# Tuning a minibinder against a DUF4783 protein

The target was a DUF4783 domain-containing protein from Bacteroidales, possibly just one domain of it.

Target sequence: MYNFLKITCLLLPLLVCGRLSAQSQNPERLDVFTPISKYIVSGDAECLSAWFDENLDLSVIAQEGNASRNQAKRIIKAFFSSYTPRDFTITHTAEKANMKYALGNLSAGGENFTVTIFITTKGDGYKIQQFKIEKM

Starting binder: SIIEVIEDIIEILMKEYLALRKEQLKYGYDFNNDDDDDDDDSEEEKKKKRIARRIRAIMKIVIKLIKILVILKSLLSQ

The predicted pose of the binder on its target:
């Protein structure tokens, strides 16, 4: 009986995690910007770049242009290496049709930045079309 | 409502942005391309620069509209 209760306690967290993993409904905006925010504040360019489209409008400080996903990953990784993220807070979000927008404040390397993220639906998922980091 | 008008303007601007991005992609990848000293650019280079300038102008407007939209929604929710 007590062993059965211990097994239930272990399985219960998995069921809760499963429900949170089926996360596309209530927090569709949270599903999109929550993981992206986590990767920004942790400086995880690899995981962040999985959200990039094959090519995107990239802007990092004063340098901008059309970049491939891999080029954007390398550039963002270099940015995180030069400016270690400390905090990232989304301040504004908006959604219309198949488009999602976020503006956020990034504290990194003792500097403050505004981050702009523009996402569209592509196929059955969401992809970042624009990623902009500009100094406040 | 004014909110719906602003949202419609943002949608129109972002559809224009996506169309310009489609045109920009014909020229390939150009991030960190430091070729701005040549005043005698080809017609193709001039067109690339015009497209890039329009994209940035649109995004400046959209960012301002998003900030206004969030303020208006906040005021109406009180």
């Amino acid at each position: 009986m007590y062993n059965f209760l211990k097994i239930t306690c272990l399985l219960l967290p998995l069921l809760v995690c499963g429900r949170l993993s089926a996360q596309s409904q209530n927090p569709e905006r949270l599903d999109v910007f929550t993981p992206i925010s986590k990767y920004i504040v942790s400086g995880d360019a690899e995981c962040l770049s999985a959200w990039f489209d094959e090519n995107l409008d990239l802007s990092v400080i004063a340098q901008e242009g059309n970049a491939s996903r891999n080029q954007a990953k390398r550039i963002i990784k270099a940015f995180f290496s030069s400016y270690t993220p400390r905090d990232f807070t989304i301040t504004h979000t908006a959604e219309k049709a198949n488009m999602k927008y976020a503006l956020g404040n990034l504290s990194a390397g003792g500097e403050n930045f505004t981050v702009t993220i523009f996402i569209t639906t592509k196929g059955d998922g969401y992809k970042i079309q624009q990623f902009k980091i500009e100094k406040m | 409502s004014i909110i719906e008008v602003i949202e419609d303007i943002i949608e129109i601007l972002m559809k224009e942005y996506l169309a310009l991005r489609k045109e920009q992609l014909k020229y390939g990848y150009d991030f960190n391309n430091d070729d701005d000293d040549d005043d005698d650019d080809s017609e193709e280079e001039k067109k690339k620069k015009r497209i890039a300038r329009r994209i940035r102008a649109i995004m400046k407007i959209v960012i301002k509209l998003i900030k206004i939209l969030v303020i208006l929604k906040s005021l109406l929710s009180q």

The 78-residue binder laid two helices across the target's strands. In the first, Met14 rested against target Met99, Tyr101 and Phe118, while Arg21 reached target Asp57 and Asn66. The second covered target His92, Tyr101 and Leu103. Between them, a loop formed backbone hydrogen bonds with target Asn66.

All structures and binding outcomes here came from computation, and none was measured. Each candidate was built on and compared with the template, the best design up to that point. Changes always refer to binder residues.

## Candidate 1

The changes were Gln24 to Gly, where there was no steady contact, and Phe31 to Leu, where the ring lay against target Leu58, Ile75 and the Gln63–Ala67 stretch. Predicted affinity held level, and neither was kept. Leu31 touched only target Glu64 and Gly65, suggesting that the ring was dispensable.

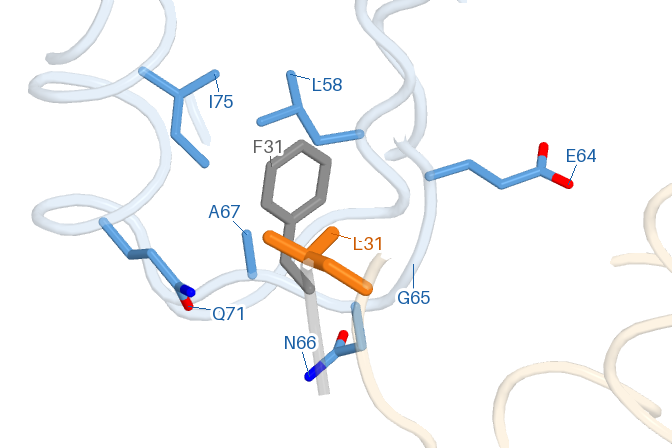
Phe31 to Leu near target Glu64, Gly65 and Ile75, with the old side chain gray, the new one orange and target residues blue. Each close-up shows one of several predicted models, with close polar atoms joined by dashes; only those that persist from model to model count as bonds in the text.

## Candidate 2

Glu11, which lay against target Lys96 and Met99, was changed to Lys. The candidate underperformed in silico and was dropped. Lys11 kept the same neighbors, but a positive charge beside target Lys96 was probably unwelcome.

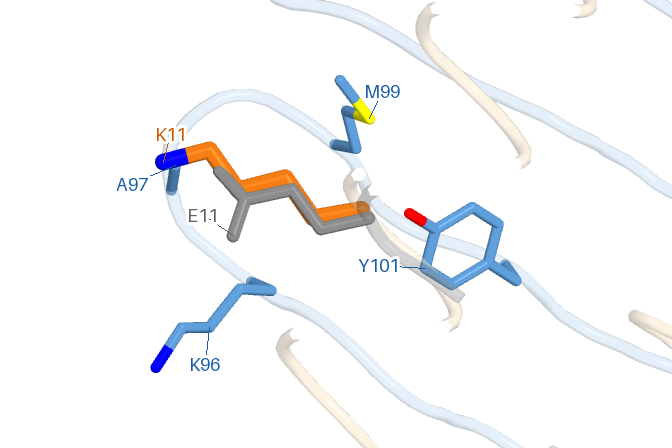
Glu11 to Lys beside target Lys96 and Met99.

## Candidate 3

Asp8 to Glu lengthened a side chain salt-bridged to target Lys96, and Val70 to Ala shortened one touching target His92. Predicted affinity was about the same, so the template stayed. Both interactions survived, which may explain the tolerance.

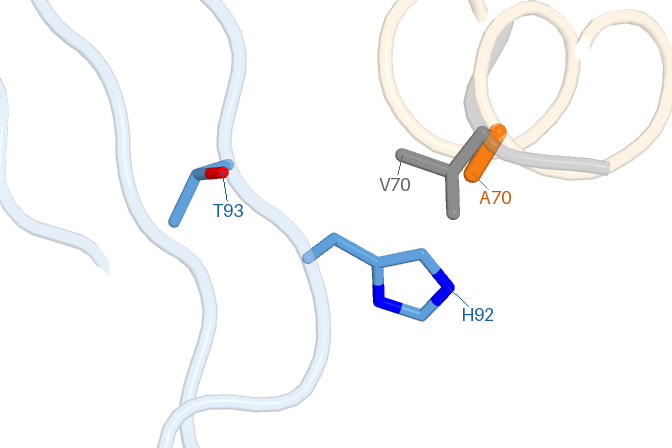
Val70 to Ala near target His92 and Thr93.

## Candidate 4

Tyr17 to Trp replaced a ring that hydrogen-bonded to target Asp57 and touched Phe118, while Phe31 to Val shrank the loop's broadly contacting side chain. The pair was expected to enhance affinity and became the template. Trp17 spread over target Asp57, Gln129 and Gln130, whereas Val31 touched just Gly65. The larger indole plausibly covered the strands better, although neither change was tested alone.

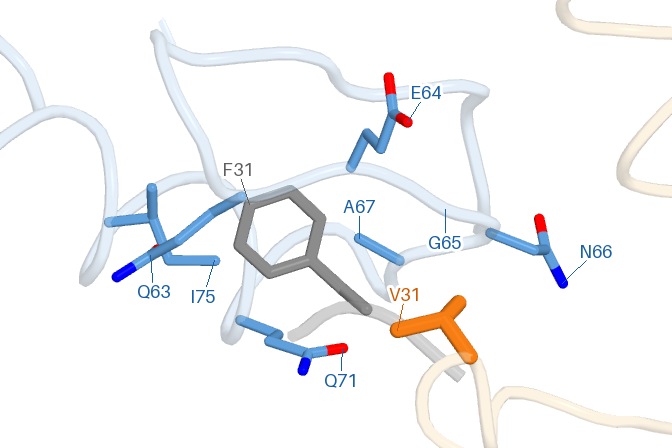
Phe31 to Val near target Gly65, Asn66 and Ile75.

## Candidate 5

Gly28 to Thr altered a residue whose backbone hydrogen-bonded to target Asn66, and Arg56 to Tyr replaced a salt-bridge partner of target Glu64. Predicted affinity fell sharply, and both were discarded. No reliable binding arrangement emerged. Branched threonine may have strained the loop, or the tyrosine may have fitted poorly.

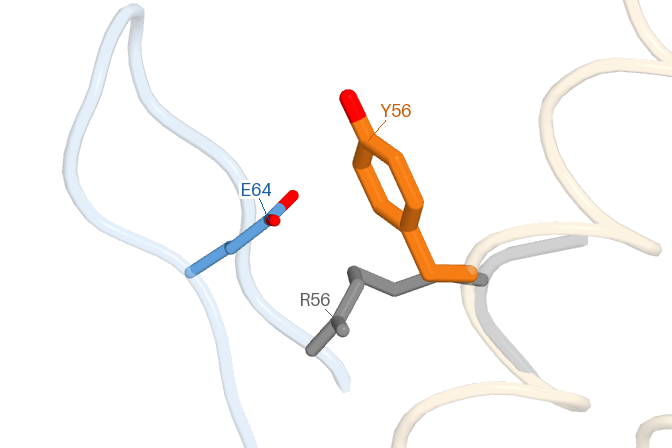
Arg56 to Tyr near target Glu64, with the variant laid onto the earlier design's pose.

## Candidate 6

Arg21 hydrogen-bonded to target Asn55 and Asn66 and leaned on Leu56 and Asp57. Changing it to Met was expected to reduce affinity greatly, so arginine stayed. Met21 still touched target Leu56 and Asp57 but lost the hydrogen bonds. This lone change suggested that arginine's polar tip mattered, beyond the space its chain filled.

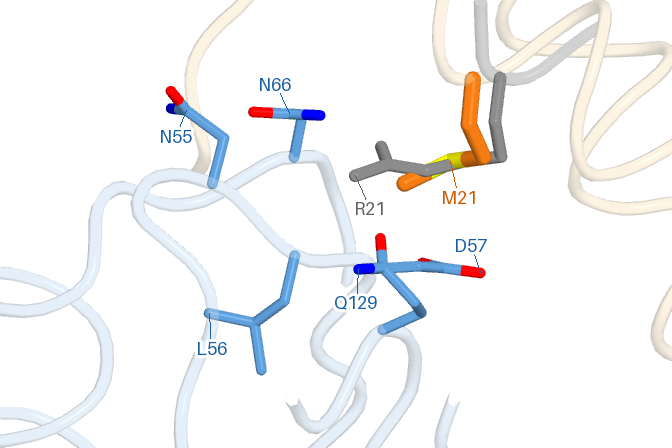
Arg21 to Met among target Asn55, Leu56, Asp57 and Asn66.

## Candidate 7

Trp17 to His shrank the ring covering target Asp57, Gln129 and Gln130, while Gly28 to Gln altered the loop's backbone link to target Asn66. The pair underperformed in silico and was set aside. His17 hydrogen-bonded to target Asp57 but left the glutamines, and Gln28 made no lasting contact. Either loss could have outweighed the new bond.

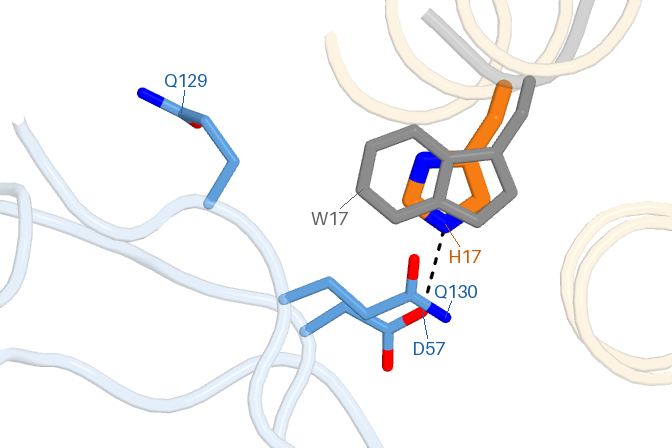
Trp17 to His near target Asp57, Gln129 and Gln130.

## Candidate 8

Arg21 to Leu replaced the hydrogen-bond donor to target Asn55 and Asn66, and Gln24 to Trp enlarged a residue now touching that same Asn66. Predicted affinity dropped steeply, and the template stood. The binder could not be placed with confidence. Like methionine, leucine lacked arginine's polar tip, though the bulky tryptophan may also have interfered.

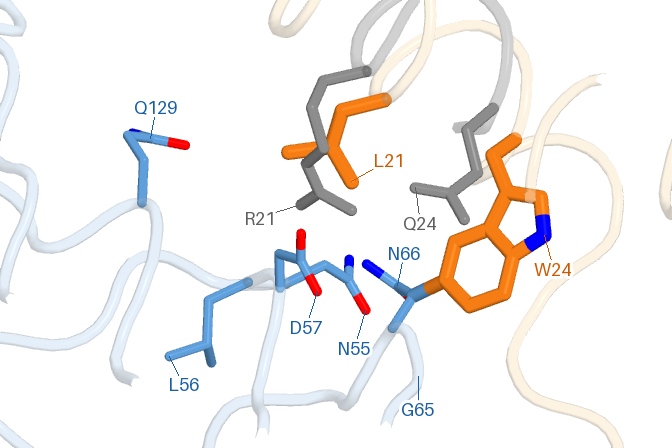
Arg21 to Leu and Gln24 to Trp near target Asn55, Asp57 and Asn66.

## Candidate 9

Met59, against target Phe118 and Gln130, was changed to Val, and Ile63, against target Thr116 and Lys132, to Leu. This candidate underperformed by a wide margin in silico and was abandoned. Its position on the target was uncertain. Both replacements were hydrophobic, so reach or shape may have been the problem.

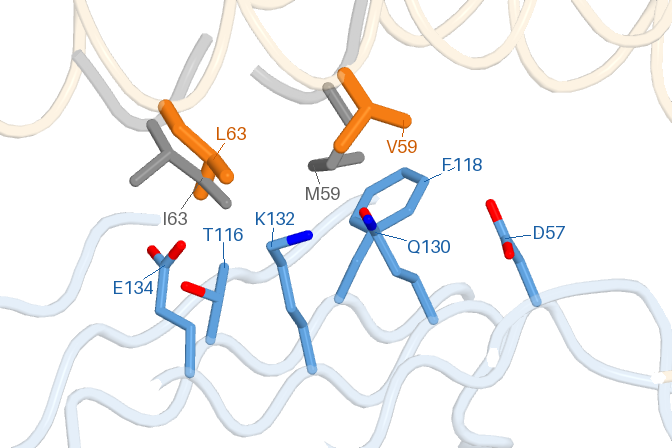
Met59 to Val and Ile63 to Leu near target Thr116, Phe118, Gln130 and Lys132.

## Candidate 10

Arg21 to His revisited the link to target Asn55 and Asn66, alongside Leu25 to Ile, at a residue touching that Asn55. Together they were expected to reduce affinity severely, and neither was retained. No dependable complex was predicted. Histidine could donate hydrogen bonds but probably lacked arginine's reach and charge; the isoleucine's share remained unknown.

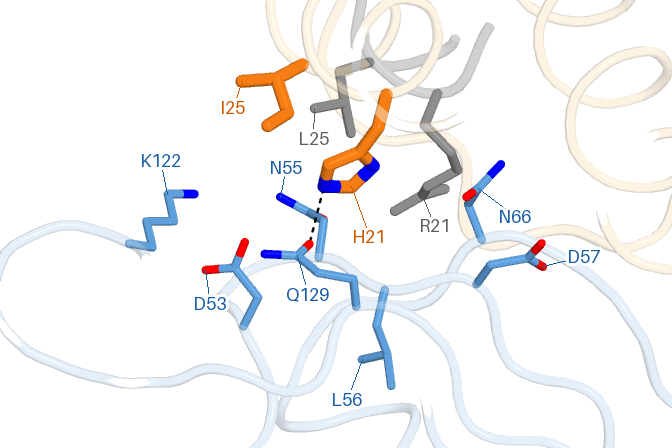
Arg21 to His and Leu25 to Ile near target Asn55, Asp57 and Asn66.

## Candidate 11

Ile55 to Phe and Leu69 to Glu altered residues that only grazed target Asp57 and His92, respectively. Predicted affinity hardly moved, leaving the template in place. Phe55 settled against target Asp57, but binder Trp17 lost its contacts with that residue and with target Gln130, perhaps an even trade. Glu69 merely brushed target Tyr101.

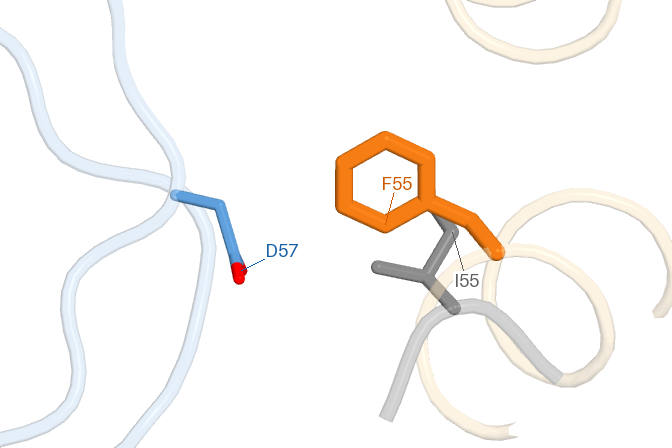
Ile55 to Phe beside target Asp57.

## Candidate 12

Glu7, which had no steady partner on the target, was changed to Asp. Predicted affinity rose, and this became the template. Asp7 formed a salt bridge with target Lys96, the shorter chain perhaps positioning its charge better. Other contacts shifted too: binder Lys15 met target Met99, and binder Trp17 met target Phe118, while binder Met59 lost its contacts. The bridge may therefore have been only part of the benefit.

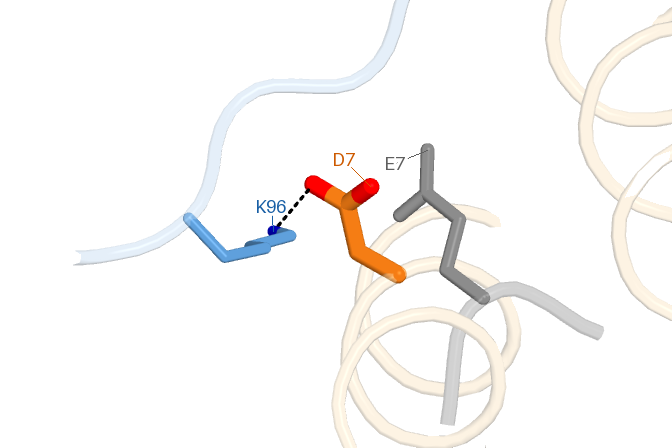
Glu7 to Asp beside target Lys96.

## Candidate 13

Leu18 to Tyr enlarged a residue touching target Met99, Phe118 and Thr120, while Asp30 to Glu lengthened one skimming target Glu64–Asn66. The candidate matched the template in silico and was not adopted. Tyr18 kept target Thr120 but exchanged Met99 and Phe118 for Gln129, apparently without net gain. Glu30 remained peripheral.

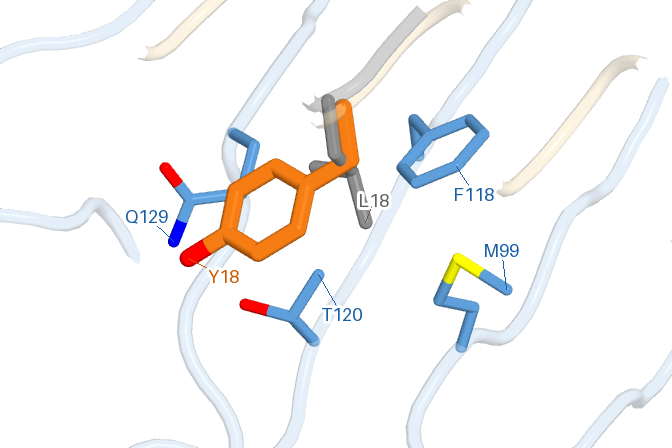
Leu18 to Tyr among target Met99, Phe118, Thr120 and Gln129.

## Candidate 14

Lys67, lying on target Leu103 and salt-bridged to Glu134, was changed to Phe. This was expected to reduce affinity, so lysine stayed. The ring still touched target Leu103 but could not pair with Glu134, and binder Asp7 lost its bridge too. The site seemed to want charge as well as hydrophobic contact.

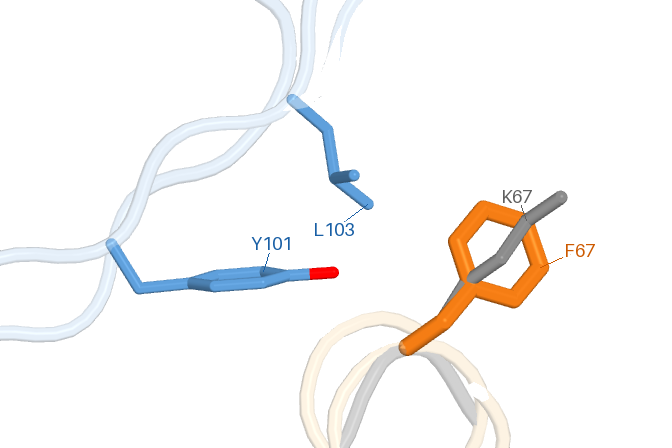
Lys67 to Phe near target Tyr101 and Leu103, with the old binder laid onto the new pose.

## Candidate 15

Lys60 to Leu replaced a salt-bridge partner of target Glu64, and Val70 to Ala trimmed a residue touching target His92 and Tyr101. Predicted affinity fell, and both were rejected. Leu60 only brushed target Lys132, Ala70 kept just Tyr101, and binder Asp7 lost its bridge. Since Ala70 had been tolerated in candidate 3, the missing charge at 60 was the likelier cause, though that earlier template differed.

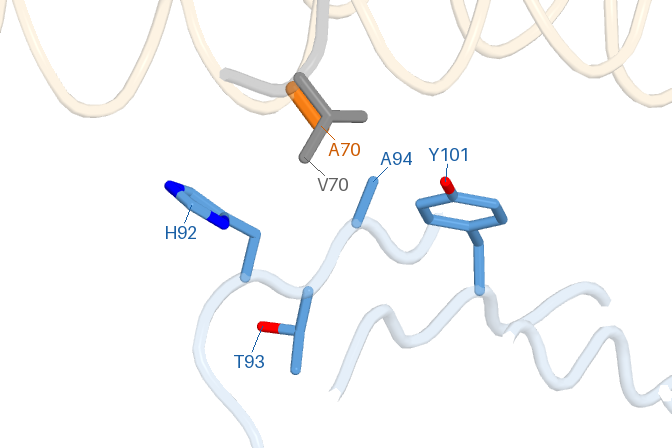
Val70 to Ala near target His92 and Tyr101.

## Candidate 16

Met14, nestled among target Lys96, Met99, Lys100 and Phe118, was changed to Ile, and Ile66, on target Tyr101, to Val. The result underperformed in silico and was not kept. The binder shifted: Ile14 no longer reached target Phe118, Trp17 left target Asp57 and Phe118, and Val66 added target Leu103. Shorter, branched side chains may have seated the helices less well.

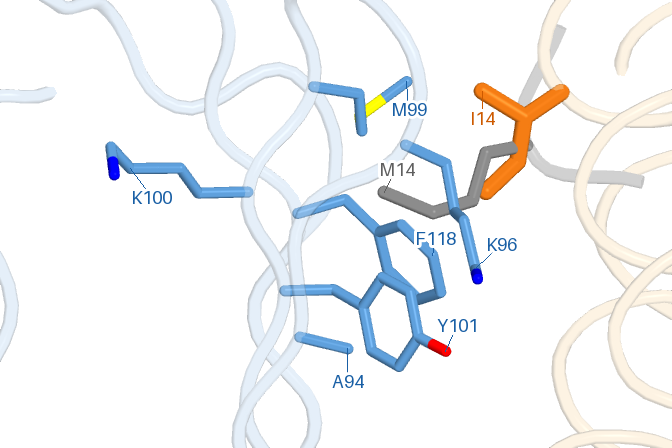
Met14 to Ile among target Lys96, Met99, Tyr101 and Phe118.

## Candidate 17

Lys67 to Arg altered the contact with target Leu103 and Glu134, while Ser74 to Pro altered a residue at the fringe of target His92. Predicted affinity was essentially unchanged, as was the template. Arg67 preserved the packing and salt bridge, consistent with a preference for positive charge, but came near the like-charged target Lys132. Pro74 stayed marginal.

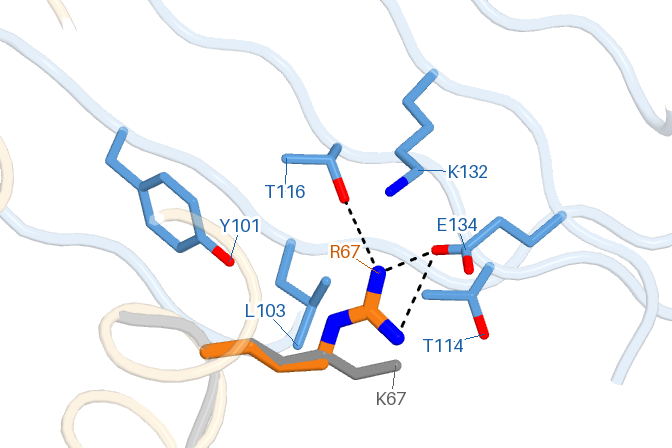
Lys67 to Arg near target Leu103, Lys132 and Glu134.

## Candidate 18

Arg56, salt-bridged to target Asp57 and Glu64, was changed to Gln. The candidate performed like the template in silico and was not carried forward. Gln56 made only glancing contact with target Asp57, so those bridges apparently added little. In hindsight, lost charge alone was unlikely to explain candidate 5.

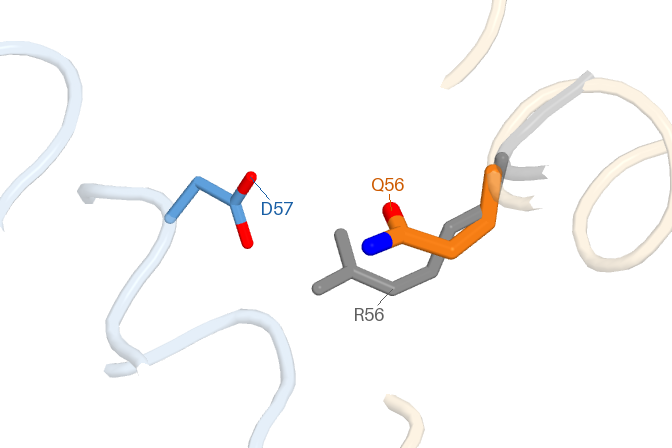
Arg56 to Gln near target Asp57, with the old binder laid onto the new pose.

## Candidate 19

Asp30 to Pro altered a loop residue skimming target Glu64–Asn66, and Ile63 to Met altered one now touching target Tyr101 and Gln130. The pair outperformed the template in silico and replaced it. Both positions kept their neighbors, so their contacts did not explain the gain. Proline may have stiffened the loop, or flexible methionine may have fitted better. Elsewhere, binder Met14 gained target Ala94 and Tyr101, and binder Arg21 bonded to the backbone of target Asn55, while binder Asp7 lost its salt bridge.

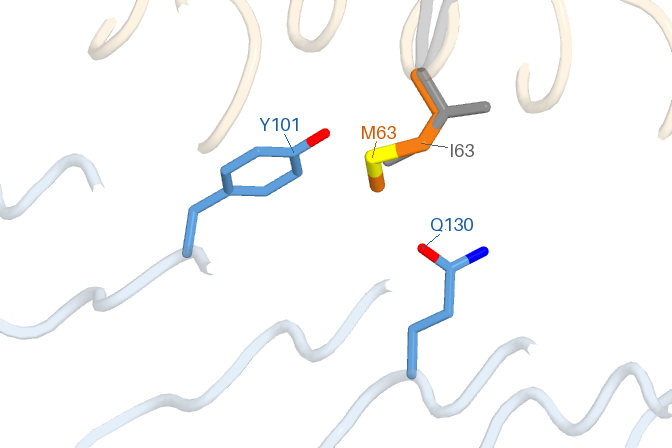
Ile63 to Met near target Tyr101 and Gln130, with the old binder laid onto the new pose.

## The final design

Candidate 19 was the best overall, carrying Glu7 to Asp, Tyr17 to Trp, Asp30 to Pro, Phe31 to Val and Ile63 to Met. Its predicted affinity was far above that of the start, and its interface was modelled with confidence.

Final binder: SIIEVIDDIIEILMKEWLALRKEQLKYGYPVNNDDDDDDDDSEEEKKKKRIARRIRAIMKIVMKLIKILVILKSLLSQ

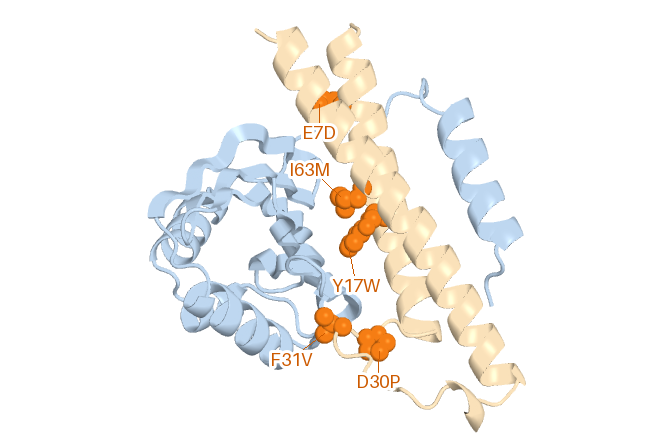
The whole final complex, with the target pale blue, the binder pale orange and side chains that differ from the start as orange spheres.

## What the predictions favored

The clearest preference was for binder Arg21, hydrogen-bonding to target Asn55 and Asn66; every candidate replacing it lost heavily in predicted affinity. Beside it, the predictions favored a hydrophobic face of binder Met14, Trp17, Leu18, Met63 and Ile66 over target Met99, Tyr101, Phe118 and Gln130. Trp17 and Met63 each arrived with another change, so their individual value was uncertain.

At the edges, the predictions favored acidic binder residues at 7 and 11 near target Lys96, a long positive side chain at 67 for target Leu103 and Glu134, and probably Lys60 for target Glu64. The bridges from binder Arg56 seemed optional. The best loop held its backbone against target Asn66, with Gly28, Pro30 and Val31, the last covering target Gln63–Ala67 and Ile75.

The changes to avoid were replacing binder Arg21, putting lysine at 11 and removing the charge at 67. On the weaker evidence of paired changes, the predictions also disfavored replacing Gly28 or shortening the side chains at 14, 17 and 59.